Q: How does a binder grip a surface where acidic side chains, which are costly to strip of water, surround a modest nonpolar patch? That is the problem posed by this site on a Roadblock/LAMTOR2 domain-containing protein from Methanopyri.

The target is: MIEKILADLNRVEGVVGSLVVSSDGLIVAEAVPPDIDSEIVGAIATTVYGSGERVVDEMELGELEQMLLEATQGKVMIVDVGGEATLVLVVEPDANLGLIRLRAREAAEEIAKQL

The starting minibinder, of 91 residues, is: SEEELIRRAARFAGNDEEEVRELVREARRIVEEEEEPPTARWQRRGNRVVIGLRSRTRRGPVLLKVIFEEDERGRLIPILVLLEPLTRRQQ

Predicted starting complex, target first:
């Protein structure tokens, strides 16, 4: 189940929460703490991801695979899921991004099989 | 307010406010009048309704995202309105 994949992903040190959002902005699955508004975050994150896709297309860079927003109190990682959804992670500011990126990609591949 | 959300979405997308208002009206009609189908373009989540409406404007094909929140009287009040061009993956 996708929720189990998100729960496992959240066990990685530094991951605060995760959610999967369809290309239309609908929540497919979520595993976030209660202070994260998954509907609003999902809608805005997928709009941001779509803007990134337009940049990549304009510059002829192929397919956008992920985006990372780095802020002073945390990070948001947005990863393509099979071209039909996105996986959104909220991450602590000092987290090991290399490990998290690897684990997020693995999760996205598994989630894509269940869409 | 709904009008502020519409104005902001129109400014972000470069569309007329009236076009956005008409799309929000259509989104509201859909969620109020249609049953949520198994492959719905909208979903109810507690006191909220989330909808992604694919449509067209004078500037081309678009996706309108609206989050409605139900007030105490059962009215759907928008709390987020986003309008954006459809991406390649959405086509």
């Amino acid at each position: 189940m996708i929720e189990k994949i998100l729960a496992d992903l959240n066990r990685v040190e530094g991951v605060v929460g995760s959610l999967v959002v369809s290309s239309d902005g609908l929540i497919v699955a979520e595993a976030v703490p209660p202070d994260i508004d998954s509907e609003i975050v999902g809608a805005i994150a997928t709009t941001v991801y779509g803007s990134g896709e337009r940049v990549v297309d304009e510059m002829e860079l192929g397919e956008l695979e992920q985006m990372l927003l780095e802020a002073t109190q945390g990070k948001v990682m947005i990863v393509d899921v099979g071209g039909e959804a996105t996986l959104v992670l909220v991450v602590e500011p000092d987290a090991n991004l290399g490990l998290i990126r690897l684990r997020a990609r693995e999760a996205a591949e598994e989630i894509a099989k269940q869409l | 307010s709904e009008e502020e959300l519409i104005r902001r979405a129109a400014r972000f997308a470069g569309n007329d406010e009236e076009e956005v208002r008409e799309l929000v009206r259509e989104a509201r009609r859909i969620v109020e009048e249609e049953e949520e189908p198994p492959t719905a373009r909208w979903q109810r989540r507690g006191n909220r309704v989330v909808i992604g409406l694919r449509s067209r404007t004078r500037r081309g094909p678009v996706l309108l995202k609206v989050i409605f929140e139900e007030d105490e009287r059962g009215r759907l009040i928008p709390i987020l309105v986003l309008l954006e061009p459809l991406t390649r993956r959405q086509q």

A: We can compare each new design with the incumbent, the best one so far. Nothing here is measured: the structures and outcomes are all computed predictions.

Q: Will the target be bound less tightly after Val50Phe in the binder?

A: Yes, less tightly, the prediction says. On the binder's second strand, Val50 rests against target Leu26 and Glu39. The ring keeps Leu26, leaves Glu39 and reaches target Asp24, Gly25 and Ala43, while binder Lys65 stops packing against the last two. The extra bulk probably displaces a useful neighbour.

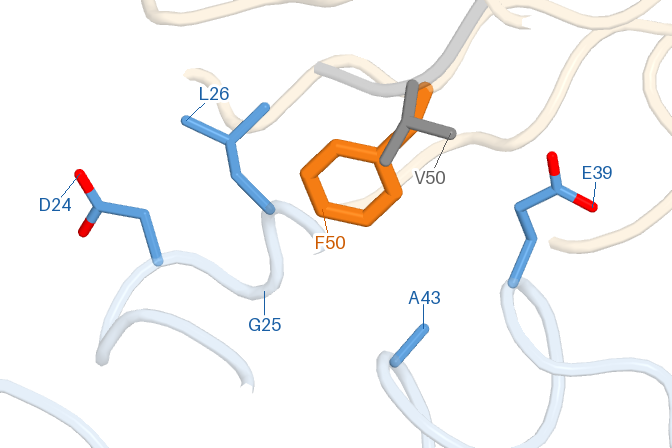
Val50Phe, with the old side chain gray, the new one orange, and target Asp24, Gly25, Leu26, Glu39 and Ala43 blue. Only one of the repeated predictions is pictured each time, with dashes for its possible hydrogen bonds; some don't hold up in repeat predictions, and the text doesn't count them.

Q: Would Gly52Arg count as an affinity-maturing substitution?

A: No, it sharply erodes predicted affinity. Gly52, on the same strand, only grazes target Asp24 and Leu26. Arginine presses against Asp24, but binder Arg54 loses its salt bridge there, and binder Lys65 again loses its packing on target Gly25 and Ala43. There seems to be little room here.

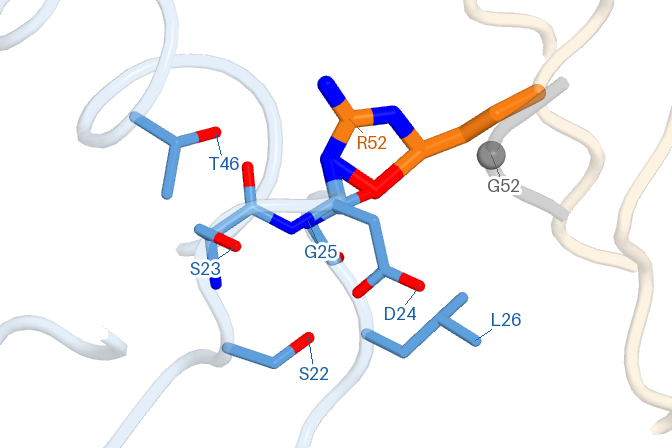
Gly52Arg beside target Ser23, Asp24, Gly25, Leu26 and Thr46.

Q: My colleague thinks Glu84Leu binds more poorly than the incumbent. Is that true?

A: No, modelled binding is comparable, so the starting design stays. On the fourth strand, Glu84 packs against target Thr47 and hydrogen-bonds to it. Leucine gives up the bond but touches both Thr47 and target Gly50. Elsewhere, binder Arg41 gains a salt bridge to target Asp24 as binder Arg89 loses its bridge to target Glu53, so gains and losses may cancel.

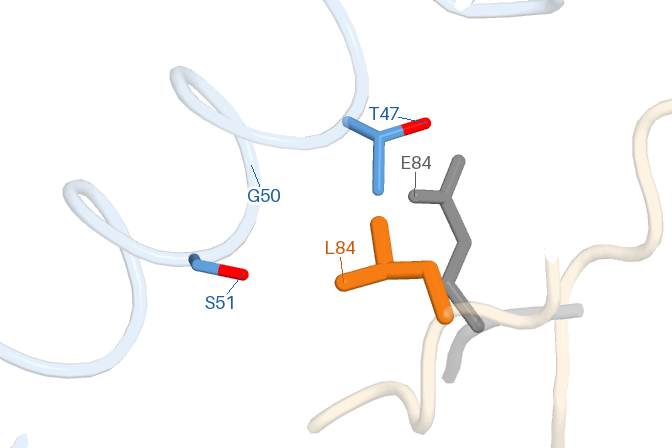
Glu84Leu with target Thr47, Gly50 and Ser51.

Q: Will the target be held less tightly after Glu84Gln?

A: No, more tightly in the prediction, and this design becomes the incumbent. Glutamine still lies against target Thr47 and now hydrogen-bonds to its backbone, although binder Lys65 loses its bond to the backbone of target Ala43. A neutral amide plausibly suits this uncharged stretch of helix, offering a hydrogen bond without burying a charge.

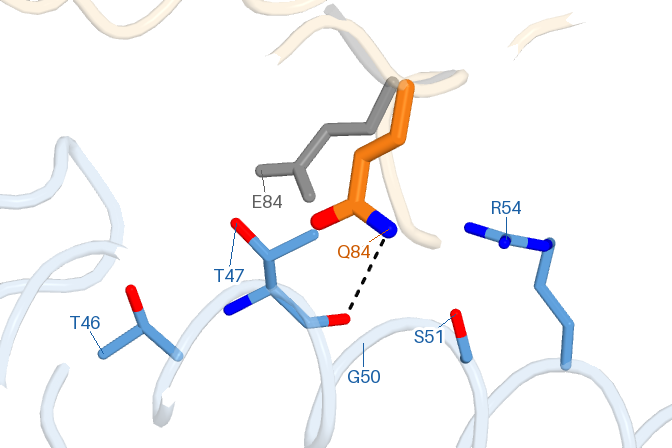
Glu84Gln with target Thr46, Thr47, Gly50, Ser51 and Arg54.

Q: Would Trp42Ala, Arg45Tyr and Arg89Val together mature affinity?

A: No, computed affinity falls. On the first strand, position 42 hardly reaches target Leu26 either way. Tyr45 bonds to the backbone of target Ile27 but lacks arginine's salt bridges to target Glu30 and Glu39. In the binder's tail, Val89 abandons the bridges to target Glu53 and Asp80. Lost charge pairing is a likely cause, but no single substitution can take the blame.

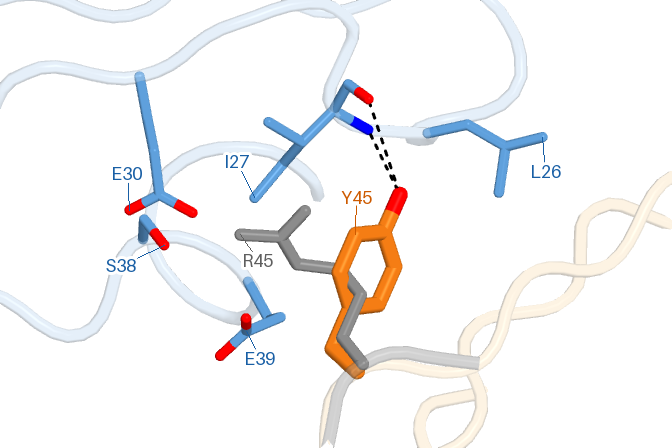
Arg45Tyr near target Leu26, Ile27, Glu30 and Glu39.

Q: Is my colleague right to expect poorer binding from Thr39Asn?

A: No, predicted binding is about the same, and the substitution is not kept. Neither residue at this binder loop position makes lasting contact with the target. Binder Arg88 loses a salt bridge to target Glu63, at no apparent cost.

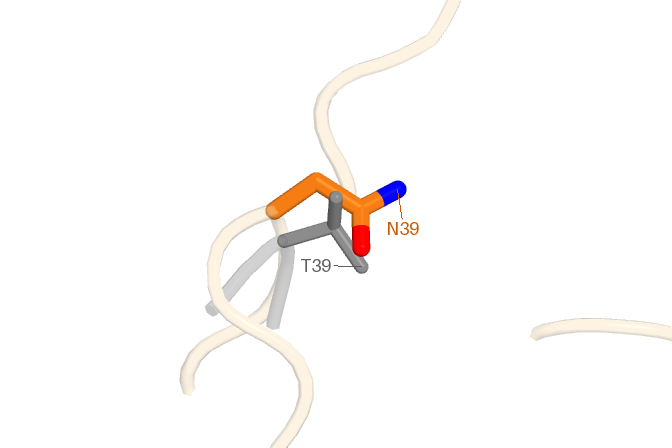
Thr39Asn, with no target residue near enough to draw.

Q: Does Arg45His loosen the hold on the target?

A: Yes, the hold is predicted to loosen. Histidine preserves the packing against target Ile27 and Glu39, but the salt bridges to target Glu30 and Glu39 disappear. Since histidine is shorter and mostly neutral, this suggests that the position needs charge and reach as well as packing.

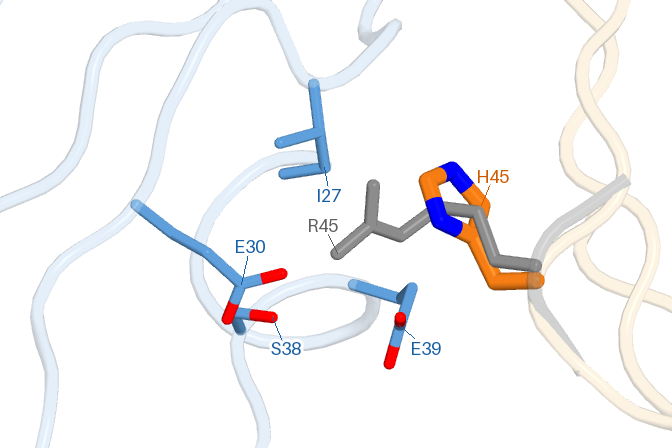
Arg45His with target Ile27, Glu30, Ser38 and Glu39.

Q: Would Arg89Tyr be considered affinity-maturing?

A: No, computed affinity stays flat, and arginine remains. Arg89 lies against target Tyr49, Glu53 and Gly83 and pairs with Glu53 and Asp80, whereas tyrosine settles on target Asp57. Binder Gln90 picks up hydrogen bonds to target Gly50 and Glu53, so the tail may compensate by rearranging.

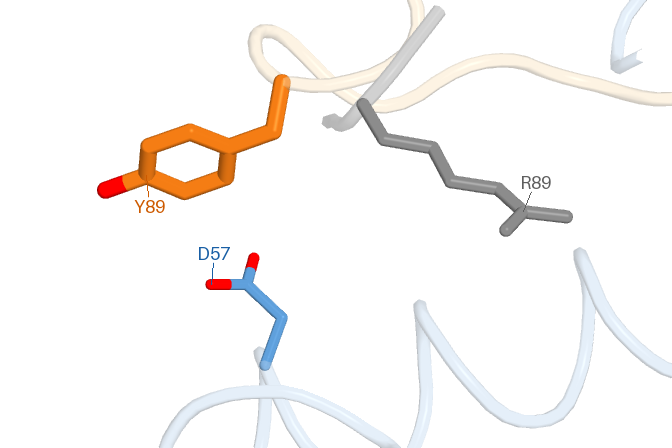
Arg89Tyr near target Asp57, with the old binder laid onto the new pose.

Q: My colleague suspects that Arg48Met binds more poorly than the incumbent. Does it?

A: Yes, far more poorly by prediction. Arg48, on the second strand, forms salt bridges with target Asp37 and Glu39. Methionine touches Glu39 but cannot balance either charge, which probably explains much of the drop. Farther away, binder Gln84 loses its bond to target Thr47, and binder Arg88 its bridge to target Asp57.

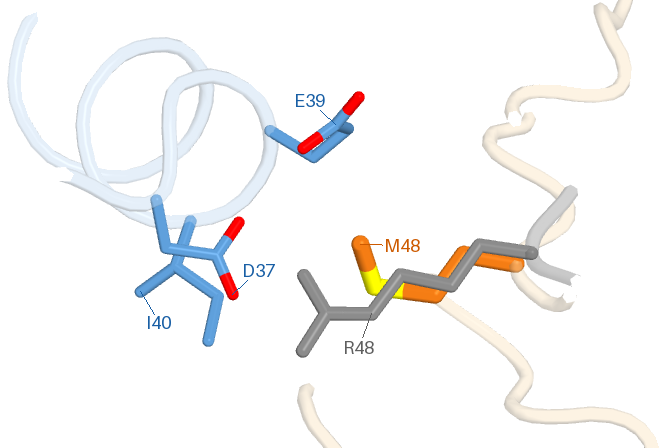
Arg48Met beside target Asp37, Glu39 and Ile40.

Q: Will binding be less tight after Gly52Ile?

A: Yes, it is expected to be weaker. Isoleucine covers target Asp24, Gly25 and Leu26, a loop that glycine scarcely meets, yet binder Lys65 loses its contact with Gly25. Arginine here has that effect too, so crowding is a likelier shared problem than charge.

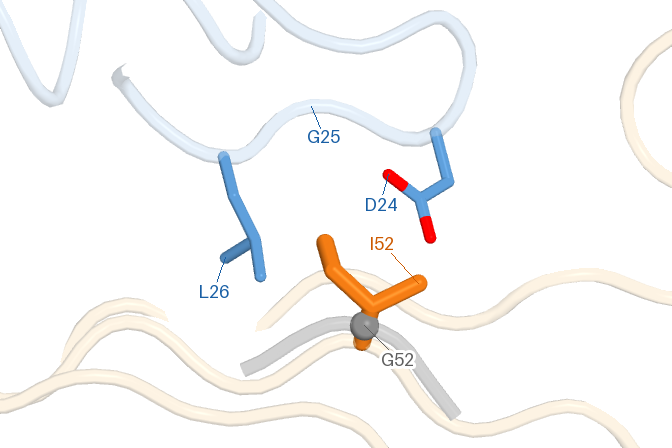
Gly52Ile with target Asp24, Gly25 and Leu26.

Q: Does Gln84Ser mature affinity?

A: No, it erodes modelled affinity. Serine only brushes target Thr47, losing glutamine's packing and backbone hydrogen bond. Glutamate, leucine and glutamine all reach that threonine, so length appears to matter, with the neutral amide the best of those tried.

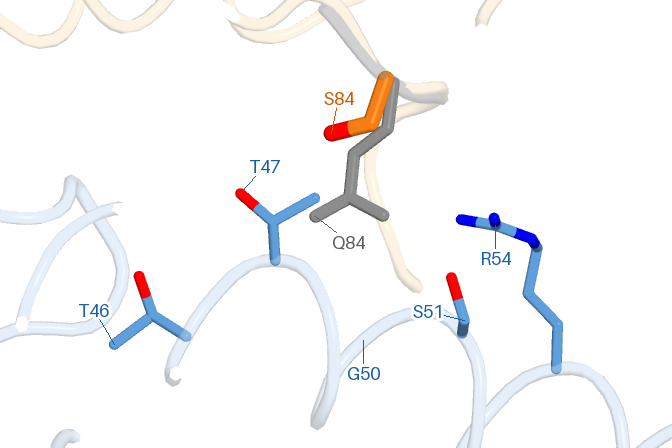
Gln84Ser with target Thr46, Thr47, Gly50, Ser51 and Arg54.

Q: Is Leu82Trp a poorer binder than the incumbent, as my colleague believes?

A: Yes, the prediction agrees with your colleague. Leu82, on the fourth strand, sits against target Ala43 and Ile44, and tryptophan retains only Ile44. Binder Leu80 gains contact with target Ile40, but binder Gln84 loses its bond to target Thr47. The broad ring presumably fits this nonpolar helix face less well.

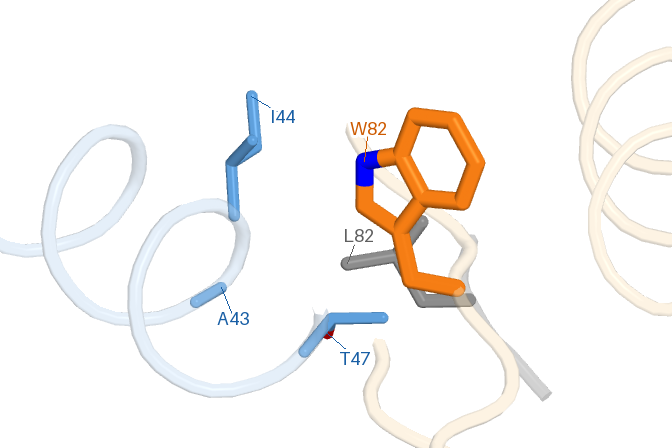
Leu82Trp beside target Ala43, Ile44 and Thr47.

Q: Will the target be bound less tightly after Gln43Ser, Arg48Lys and Arg88Tyr?

A: Yes, less tightly as modelled. Ser43, on the first strand, still touches target Leu26 but loses glutamine's bond to the backbone of target Ile27. Lys48 keeps the salt bridge to target Asp37 and merely leans on Glu39. In the tail, Tyr88 gives up the bridges to target Asp57 and Glu63. Any of these losses could contribute.

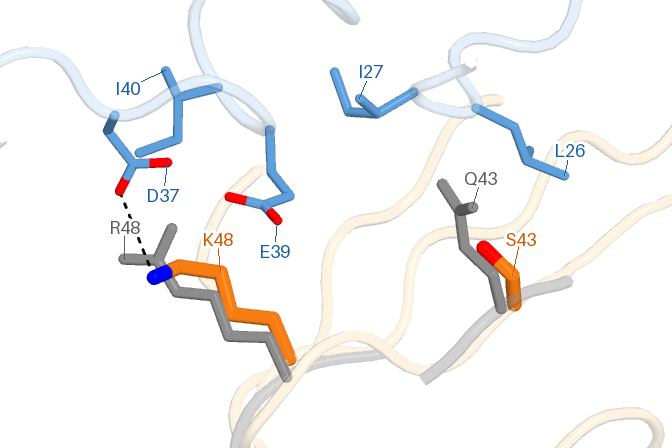
Arg48Lys and Gln43Ser with target Leu26, Ile27, Asp37, Glu39 and Ile40.

Q: Would Arg8Lys, Asn15Val and Pro85Val be an affinity-maturing combination?

A: Yes, predicted affinity rises, and all three join Gln84 in the new incumbent. Binder positions 8, in the first helix, and 15, in a loop, have no stable target contact before or after. On the fourth strand, Pro85 rests against target Arg54, whereas Val85 hydrogen-bonds to it through its own backbone. Binder Thr87 moves onto that arginine too, and binder Arg89 replaces Arg88 as the partner of target Asp57. Removing proline may let the strand adjust, but the effects of the three substitutions cannot be separated.

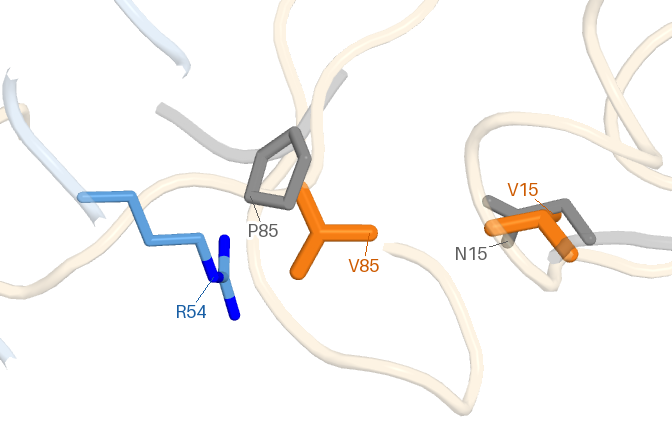
Pro85Val and Asn15Val, with target Arg54.

Q: My colleague expects Gln90Thr to bind more poorly than the incumbent. Is that so?

A: Yes, computed binding is weaker. In the tail, Gln90 hydrogen-bonds to target Glu53 and the backbone of target Gly50. Threonine, probably too short to do the same, simply touches Glu53. Binder Val85 also loses its bond to target Arg54, which now has the like charge of binder Arg59 nearby.

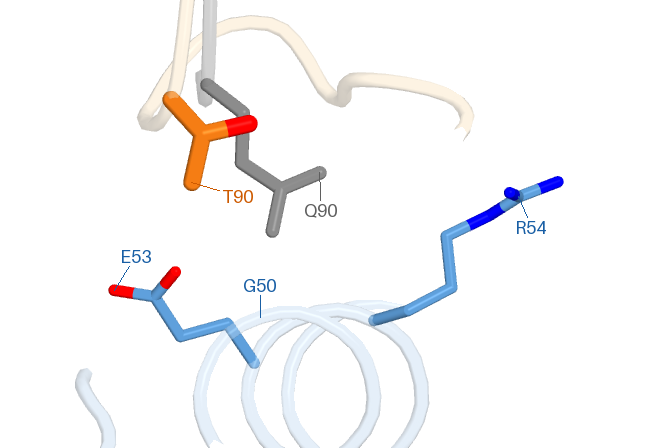
Gln90Thr with target Gly50, Glu53 and Arg54.

Q: Will the target be held less tightly after Gly52Asn, Leu80Trp and Gln90Val?

A: Yes, the prediction is far worse, though it yields no reliable pose, so new contacts cannot explain the result. In the incumbent, Gly52 skims target Asp24 and Leu26, Leu80 rests on target Ile40, and Gln90 bonds to target Gly50 and Glu53. Earlier designs cast suspicion on the changes at 52 and 90, while the effect of Leu80Trp alone is unknown.

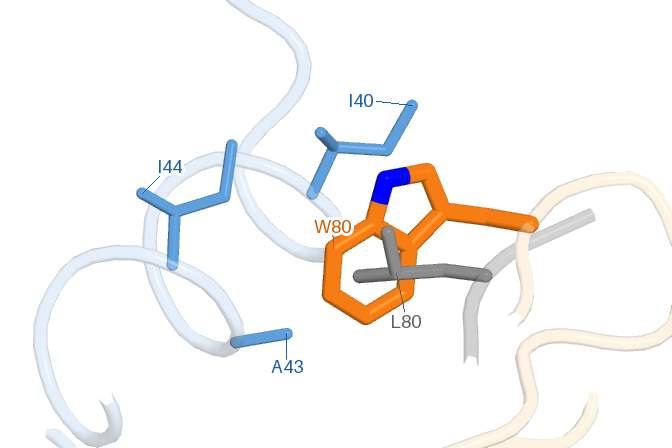
Leu80Trp with target Ile40, Ala43 and Ile44.

Q: Which design is best overall?

A: The one carrying Arg8Lys, Asn15Val, Glu84Gln and Pro85Val. It is predicted to bind far better than the start, and its interface is modelled with confidence.

Its sequence is: SEEELIRKAARFAGVDEEEVRELVREARRIVEEEEEPPTARWQRRGNRVVIGLRSRTRRGPVLLKVIFEEDERGRLIPILVLLQVLTRRQQ

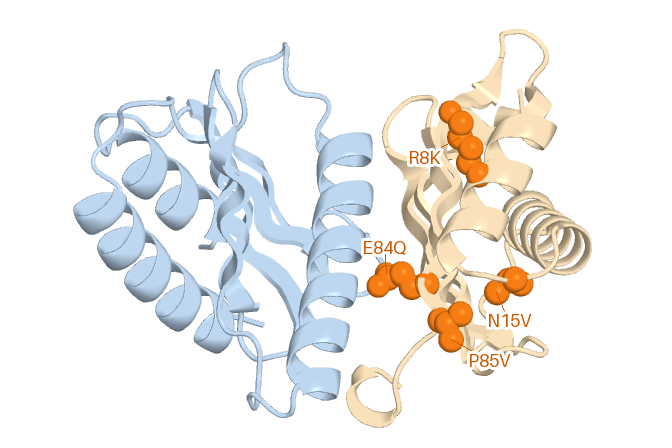
The whole final complex, with the target pale blue, the binder pale orange and the side chains that differ from the start as orange spheres.

Q: What does this target want from a binder?

A: The predictions favor long, positive side chains facing the acidic cluster, with binder Arg45 and Arg48 pairing with target Glu30, Asp37 and Glu39. Binder Arg41 and Arg54 likewise pair with target Asp24. On the nonpolar patch they favor moderate aliphatic residues: binder Val50 against target Leu26, and binder Ile67, Leu80 and Leu82 along target Ile40, Ala43 and Ile44.

Hydrogen bonds complete the interface, from binder Gln43 to target Ile27, binder Lys65 to target Thr46 and Thr47, the backbone of binder Val85 to target Arg54, and binder Gln90 to target Gly50 and Glu53. Glutamine is also preferred at binder position 84, although its contact with Thr47 is not a steady feature of the final model.

In the binder, the predictions argue against removing the charge at 45 or 48, shortening the glutamine at 84 or 90, putting large rings at 50 or 82, and filling the space left by Gly52, where added contact seems to come at the expense of its neighbours.